The target was an SDR family NAD(P)-dependent oxidoreductase, possibly a single domain of it.

Target sequence: MTFPVLEGKVAIVTGAPMGMGESTAKLFAEAKAKVVIADFNEEKGCQVAEEIKAAGGEATFVKVDISNSEQVQEMVTFTVETYGKRVATQNMSTVT

Starting binder: SDNWSLLAILFDGPDPDIFFLKLLAALKKGEPPPPKVEEDKEYTLKDGTIVKLVRDEINGEPFYKIYIKN

The predicted pose of the binder on its target:
């Protein structure tokens, strides 16, 4: 099986209603990524997040209107700034 | 007309092409992945689903978007 190549990284997954989004989120969590489930369907999104956490993974749900590209871009920017700062802090001794 | 929906965003991986290939293999239920994934190329999964990988960046941080064709 694939090893956890995303340890310490973040993956945003959308499309939970299509089933592929759910499978993708679980694969990313198995790869040790922190998974952000971004969907307008709060009930299904929260369910997937809870299933990932029950399996020992890390997941968070964020309600986003996927059809609104501005909201999606704002979510991407927020995620990069939040976790990009964590990644930059991890490399602080070499780049700051 | 054809529309693309964002399926996933991958932030900063050591080799996102390899991860995308392993994701495709898992979703295709055992179909061997191609040895190299090309950006903006459409890949048809065994069930007929069409996906592509698009590279982007923000503030110098590269990330990859996986789109699924509706």

Every structure and outcome here came from computation, not from an assay.

The first round changed binder Leu7 to Tyr and Leu10 to Phe, both in the first strand. Leu7 had hydrogen-bonded to target Thr14 and rested on Met20, while Leu10 lay against target Phe28. Relative to the starting design, the predicted interaction was neither stronger nor weaker, so neither was kept. Tyr7 retained the old contacts, reached target Gly21 and added hydrogen bonds to Thr24 and the Met20 backbone. Phe10 moved to target Ala11, and binder Ala8 also left Phe28, so gains and losses may have cancelled.

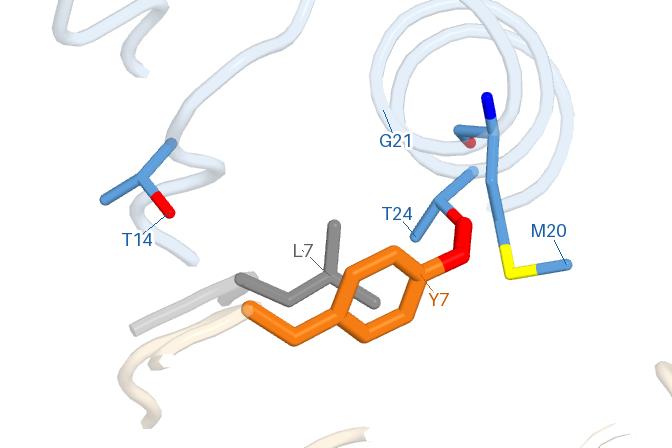
Leu7 to Tyr, with the old side chain in gray, the new one in orange, and target Thr14, Met20, Gly21 and Thr24 in blue. Only one of the repeated predictions is pictured each time, with dashes for its possible hydrogen bonds; some don't hold up in repeat predictions, and the text doesn't count them.

Next came Ala26 to Gly, in the binder's first helix, where the alanine had touched target Leu27. In the model, this left the binder no better or worse at binding, and it was dropped. Gly26 had no lasting contact, while binder Leu10 picked up target Leu6. The methyl group apparently contributed little.

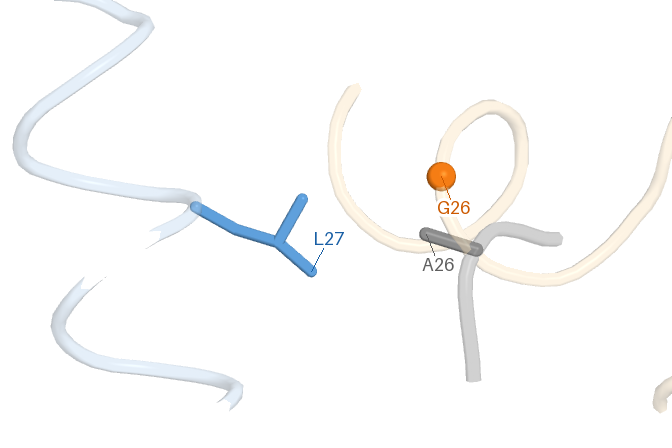
Ala26 to Gly, beside target Leu27.

In the same helix, binder Lys22, which had made no consistent contact with the target, became Leu. The substitution was predicted to favor complex formation, and this design became the current lead. Leu22 settled against Val5 and Leu6 in a target loop. The pose shifted, bringing binder Ala26 onto target Thr24 and binder Ile58 onto Val76, and taking binder Ala8 off Phe28. A leucine probably covered the loop's nonpolar surface better than a charged lysine could.

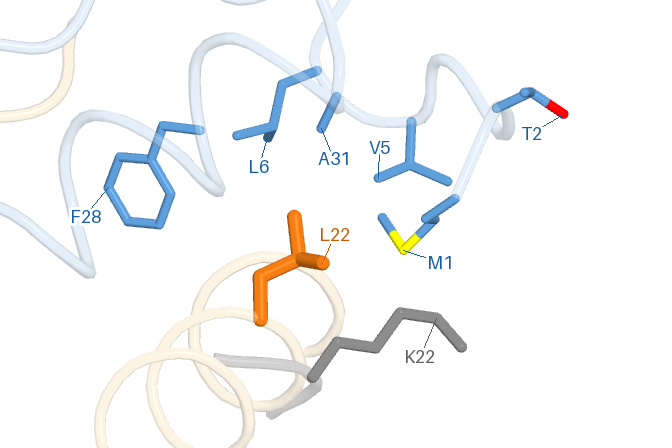
Lys22 to Leu, with target residues including Val5, Leu6 and Phe28.

Round four changed Ile9 to Arg in the binder's first strand. The isoleucine had met target Ile12 through both backbone hydrogen bonding and side-chain packing. The complex was expected to form less readily, and Ile9 stayed. Arg9 preserved both links and reached target Val76, but neighbors suffered: binder Leu6 lost its packing on Thr14, Phe11 on Thr79 and Phe63 on Val76. A long, charged side chain likely disturbed this largely hydrophobic patch.

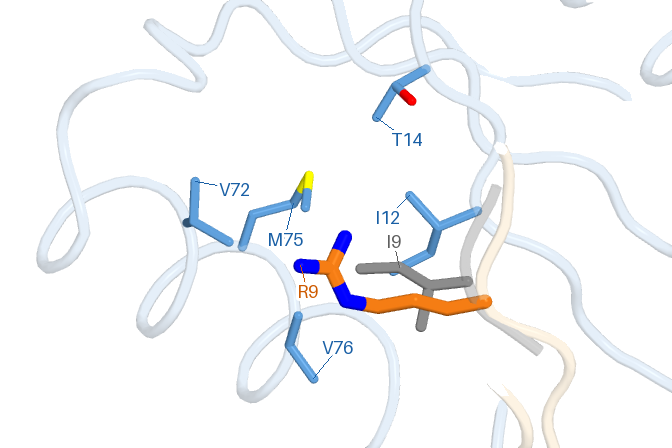
Ile9 to Arg, near target Ile12, Val72 and Val76.

Binder Leu6 to Ala and Phe11 to Met followed together. Leu6 had hydrogen-bonded to target Thr14 and leaned on it and Ile66. Phe11 had paired with the backbone of target Val10 and sat among Val10, Ile12, Val76, Thr79 and Val80. Compared with the current lead, the predicted interaction was weaker, and the pair was discarded. The binder could not be placed reliably, so the new contacts were unknown. Trimming one side chain and removing the other's ring may have loosened both ends of the strand, though the two effects could not be separated.

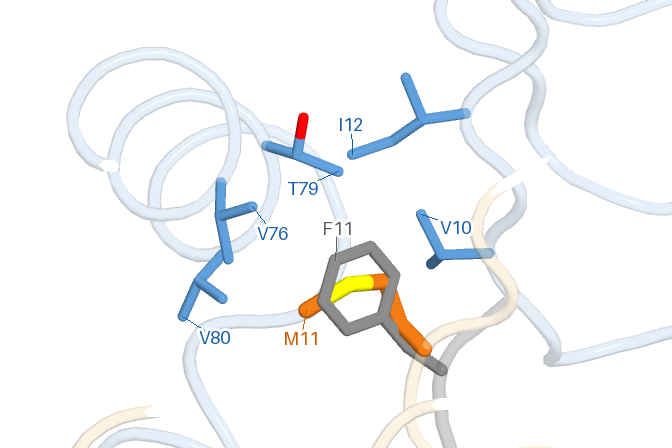
Phe11 to Met, among target Val10, Ile12, Val76, Thr79 and Val80.

The sixth round changed binder Leu6 and Leu27 to Arg. The former had contacted target Thr14 and Ile66, and the latter, in the first helix, target Met20. In the model, the binder appeared far worse at binding, and both leucines stayed. Again no trustworthy pose emerged. Charge at these nonpolar contacts was a plausible cause, but either arginine could have been responsible.

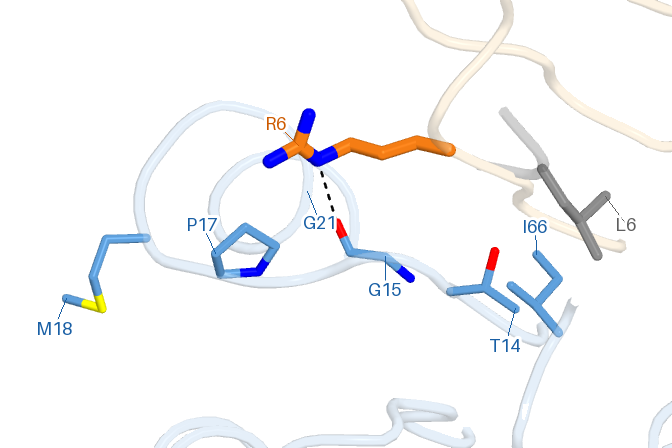
Leu6 to Arg, near target Thr14, Met18 and Ile66.

Binder Ala26, by then touching target Thr24 and Leu27, was changed to Glu. This likely left complex formation unaffected, according to the prediction, and was not adopted. Glu26 kept only Leu27, and the pose moved. Binder Ile18 gained target Leu6, and binder Phe19 gained Lys9 and Ala11, while binder Asp12, Leu22 and Phe63 lost their links to Lys9, Val5 and Val76, respectively. Having accepted both glycine and glutamate, position 26 looked permissive.

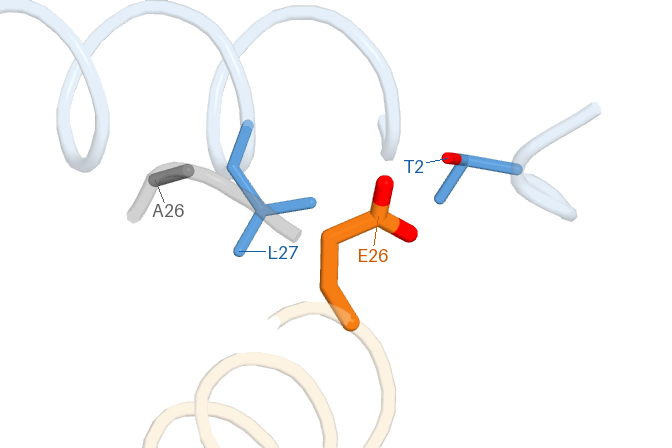
Ala26 to Glu, with the old binder laid onto the new pose, near target Thr2 and Leu27.

Round eight changed Asp12 to Asn in the loop after the binder's first strand, where a backbone hydrogen bond had joined it to target Lys9. The complex was expected to form as readily as before, and Asp12 stayed. Asn12 kept that bond, while binder Leu10 slipped off target Ala11. The negative charge seemed dispensable in this design.

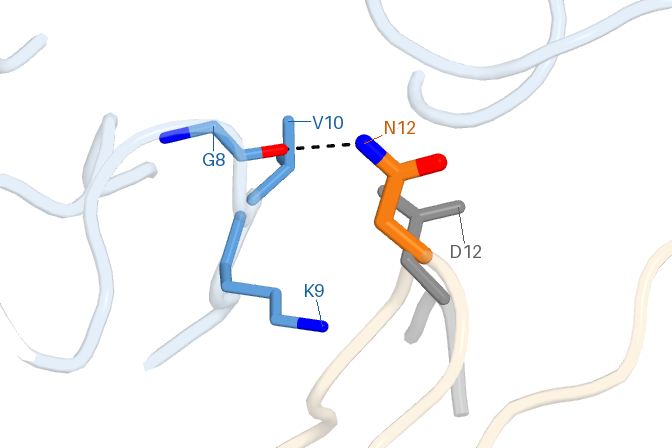
Asp12 to Asn, beside target Gly8, Lys9 and Val10.

The next round combined binder Gly13 to Val, in that loop, with Ile58 to Val, in the third strand. Gly13 had only grazed target Lys9, and Ile58 had lain against Gln73 and Val76 on a target helix. The predicted interaction was stronger, and both substitutions entered the current lead. Val13 just brushed target Leu6, and Val58 rested on Thr77. These modest contacts did not explain the gain. Replacing glycine may have stiffened the loop, but this round alone could not assign credit.

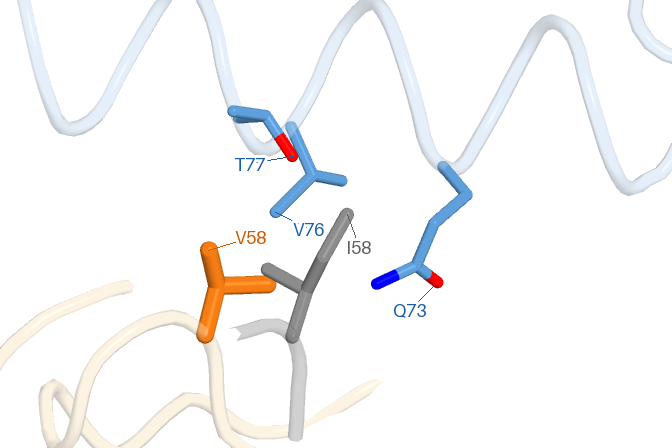
Ile58 to Val, against target Gln73, Val76 and Thr77.

Binder Leu10 to Glu and Asp12 to Ser came next. Leu10 had touched target Ala11, and in the current lead Asp12 held target Lys9 through packing, a salt bridge and a backbone hydrogen bond. The modelled binder was worse at binding, so both were rejected. Glu10 made only glancing contact with target Leu6, Lys9 and Val10, as did Ser12 with Lys9. Losing the nonpolar contact, the hold on the lysine, or both could have accounted for this.

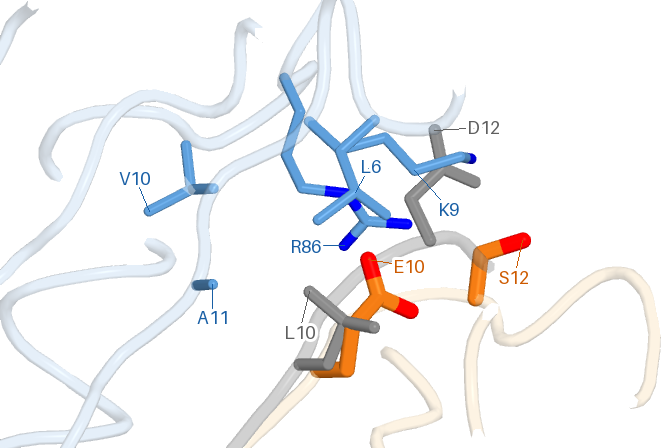
Leu10 to Glu and Asp12 to Ser, with target Leu6, Lys9, Val10 and Ala11.

At the binder's C-terminus, Asn70, which had scarcely reached target Met20, became Gln. Complex formation was predicted to be unaffected, and the current lead stood. The longer Gln70 did lie against Met20, but an extra contact from a chain end apparently mattered little.

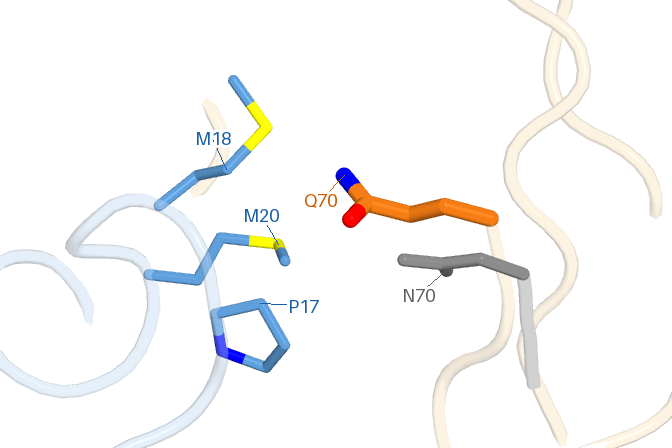
Asn70 to Gln, near target Pro17, Met18 and Met20.

Round twelve returned binder Val58, which had touched target Thr77, to Ile. The complex was expected to form just as readily, and Val58 stayed. Ile58 covered target Val76 as well as Thr77. Since either residue served here, the gain in round nine most likely came from Val13.

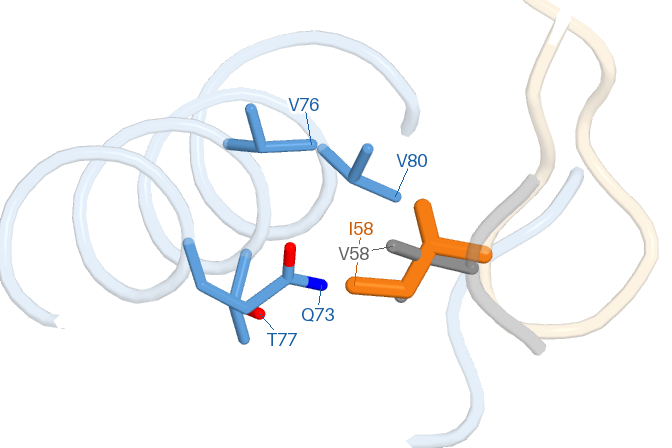
Val58 to Ile, against target Gln73, Val76, Thr77 and Val80.

Binder Leu7 to Ile was then paired with Ala8 to Ser. Leu7 had hydrogen-bonded to target Thr14 and rested on Met20, while Ala8 lay against target Val13. Relative to the current lead, the predicted interaction was weaker, and neither was kept. Ile7 held the hydrogen bonds but lost Met20. Ser8 traded its packing for a hydrogen bond to the backbone of target Ile12, and binder Leu6 lost its packing on Thr14. The new polar link apparently did not repay the lost packing, though neither substitution was isolated.

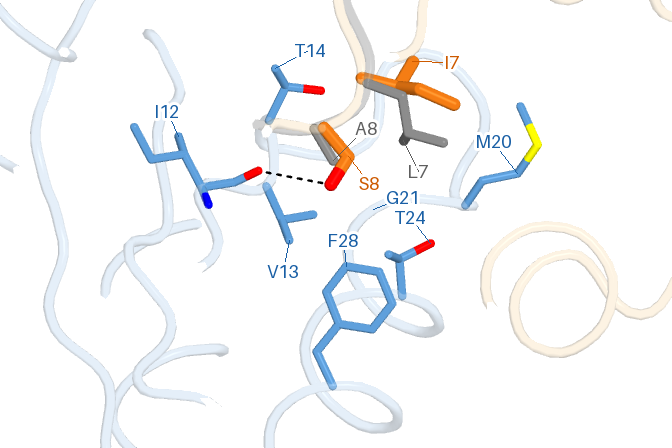
Leu7 to Ile and Ala8 to Ser, with target Ile12, Val13, Thr14 and Met20.

The following round changed binder Phe11 to Tyr. The phenylalanine had paired with the backbone of target Val10 and nestled among Val10, Ile12, Val76, Thr79 and Val80. In the model, the binder appeared worse at binding, and Phe11 stayed. Tyr11 retained only Val80, and even the backbone pairing was gone. The pocket probably had no room or partner for the hydroxyl, forcing the ring out.

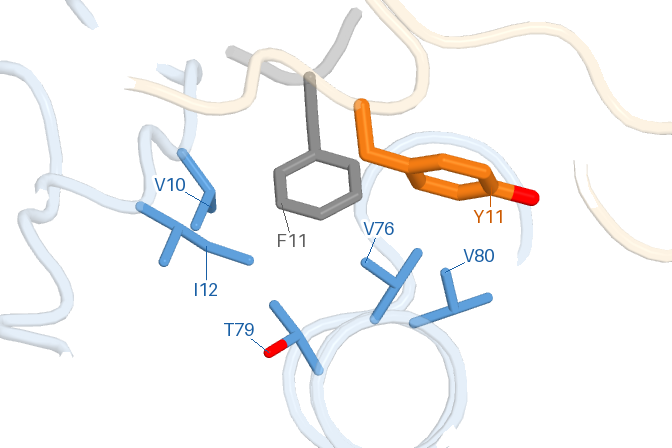
Phe11 to Tyr, among target Val10, Ile12, Val76, Thr79 and Val80.

Binder Leu6, which had both hydrogen-bonded to target Thr14 and leaned on it, was next changed to Thr. This was predicted to disfavor complex formation and was set aside. Thr6 kept the backbone hydrogen bond but lost the packing. The position seemed to need leucine's nonpolar bulk, consistent with the earlier pairs containing Ala6 or Arg6.

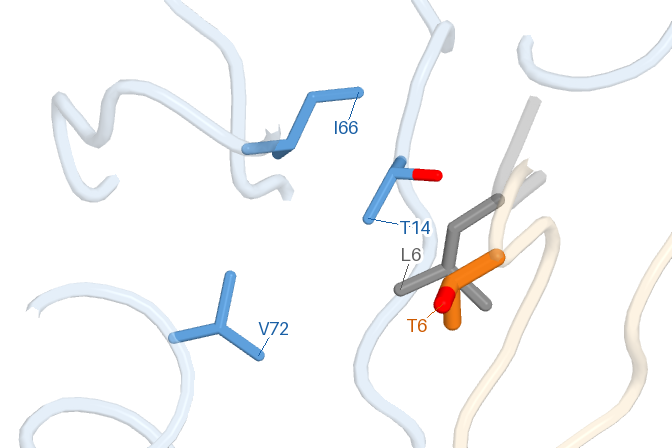
Leu6 to Thr, near target Thr14, Ile66 and Val72.

Round sixteen changed binder Leu7, the partner of target Thr14 and Met20, to His. The complex was expected to form about as readily, and the current lead was unchanged. His7 kept both partners and also touched and hydrogen-bonded to target Thr24. As with Tyr7, a ring that still covered Met20 seemed acceptable, while the bond to Thr24 brought no evident benefit.

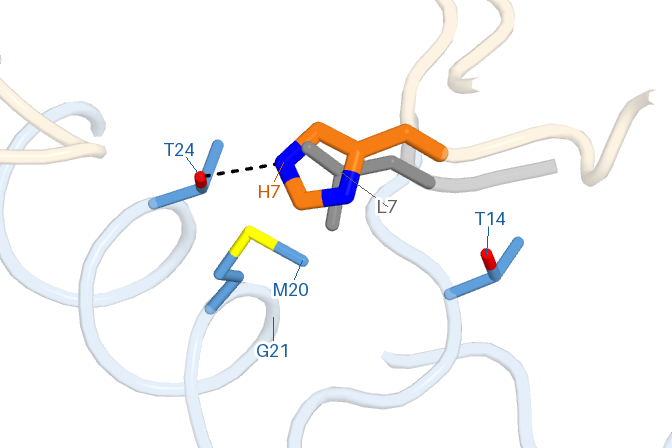
Leu7 to His, with target Thr14, Met20, Gly21 and Thr24.

In the binder's first helix, Phe19, which had lain against target Phe28, became Ile. The predicted interaction was far stronger, and this design became the current lead. Ile19 made no persistent target contact, and the only gain elsewhere was binder Val13 settling on target Lys9. The contacts did not explain so large an effect. The smaller side chain may have relieved crowding or improved the binder's own packing.

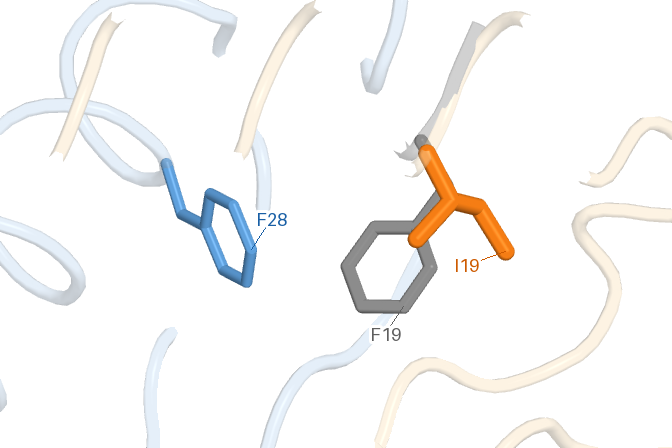
Phe19 to Ile, beside target Phe28.

Binder Phe11 to Ala and Val13 to Glu were then made together. Phe11 had filled the pocket formed by target Val10, Ile12, Val76, Thr79 and Val80, and Val13 had touched target Lys9. The modelled binder was far worse at binding, and the pair was discarded. Ala11 kept only the backbone pairing with Val10, and Glu13 found no stable partner despite the nearby lysine. Binder Ile9, Asp12 and Ile18 gained packing on target Val76, Lys9 and Val5, respectively, while binder Leu6 lost its packing on Thr14. The emptied pocket was a likely cause, though Glu13 may have contributed.

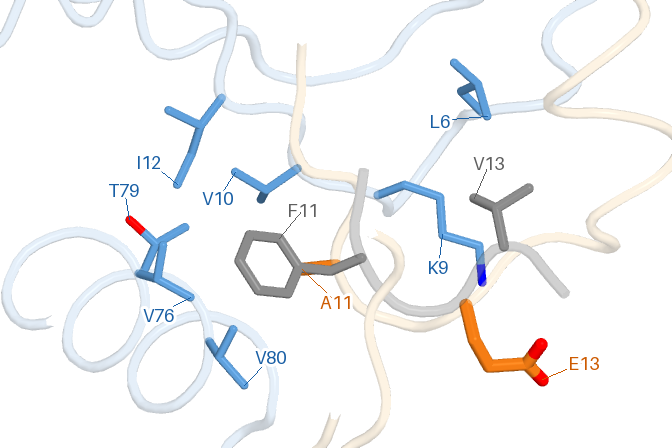
Phe11 to Ala and Val13 to Glu, with target Lys9, Val10, Ile12, Val76 and Val80.

Round nineteen changed binder Leu7, still bonded to target Thr14 and resting on Met20, to Asn. This was predicted to disfavor complex formation, and Leu7 stayed. Asn7 kept the Thr14 bonds and added one to target Thr24, but lost Met20. Designs with Tyr7 or His7 had kept Met20 and held level, while those with Ile7 or Asn7 lost it and fell behind, suggesting that covering the methionine was what counted.

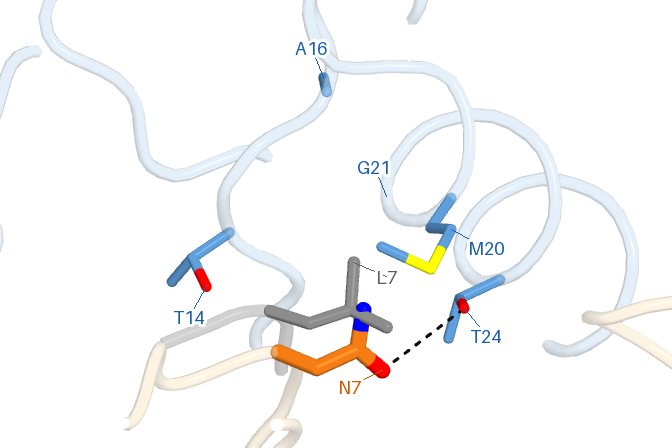
Leu7 to Asn, with target Thr14, Met20, Gly21 and Thr24.

The best design overall came from round seventeen and carried Gly13 to Val, Phe19 to Ile, Lys22 to Leu and Ile58 to Val. It was predicted to bind far better than the starting design, with a confidently modelled interface.

Final binder: SDNWSLLAILFDVPDPDIIFLLLLAALKKGEPPPPKVEEDKEYTLKDGTIVKLVRDEVNGEPFYKIYIKN

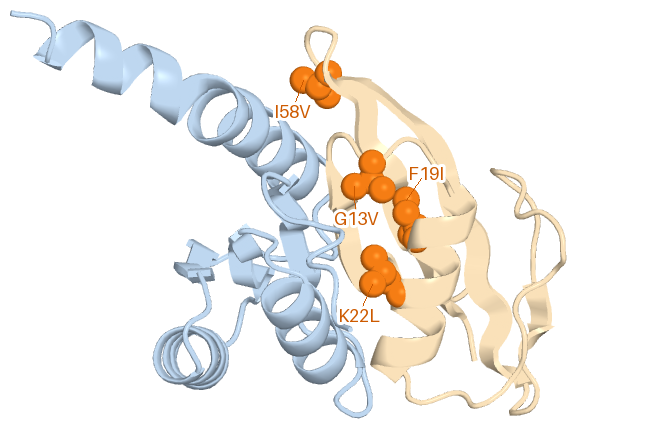
The whole final complex, with the target in pale blue, the binder in pale orange and side chains that differ from the start as orange spheres.

Taken together, the predictions favored a binder strand paired with target Val10, Ile12 and Thr14 and supported by nonpolar side chains. On the binder, that meant Leu6 against Thr14, leucine or a ring at position 7 covering Met20, Ile9 on Ile12, and Phe11 in the pocket between the target's strand and helix. Binder Ala8, Leu10 and Leu27 were changed only in pairs, so the case for keeping them was less direct.

Beyond the strand, the predictions favored binder Leu22 against the target's Val5 and Leu6, Ile over Phe at position 19, probably Val at 13, and Asp or Asn at 12 holding target Lys9. Binder positions 26 and 70 tolerated the changes tried, and 58 took Val or Ile. The changes to avoid were charge at the strand's hydrophobic contacts, a hydroxyl on Phe11 or loss of its ring, and trading nonpolar packing for a hydrogen bond.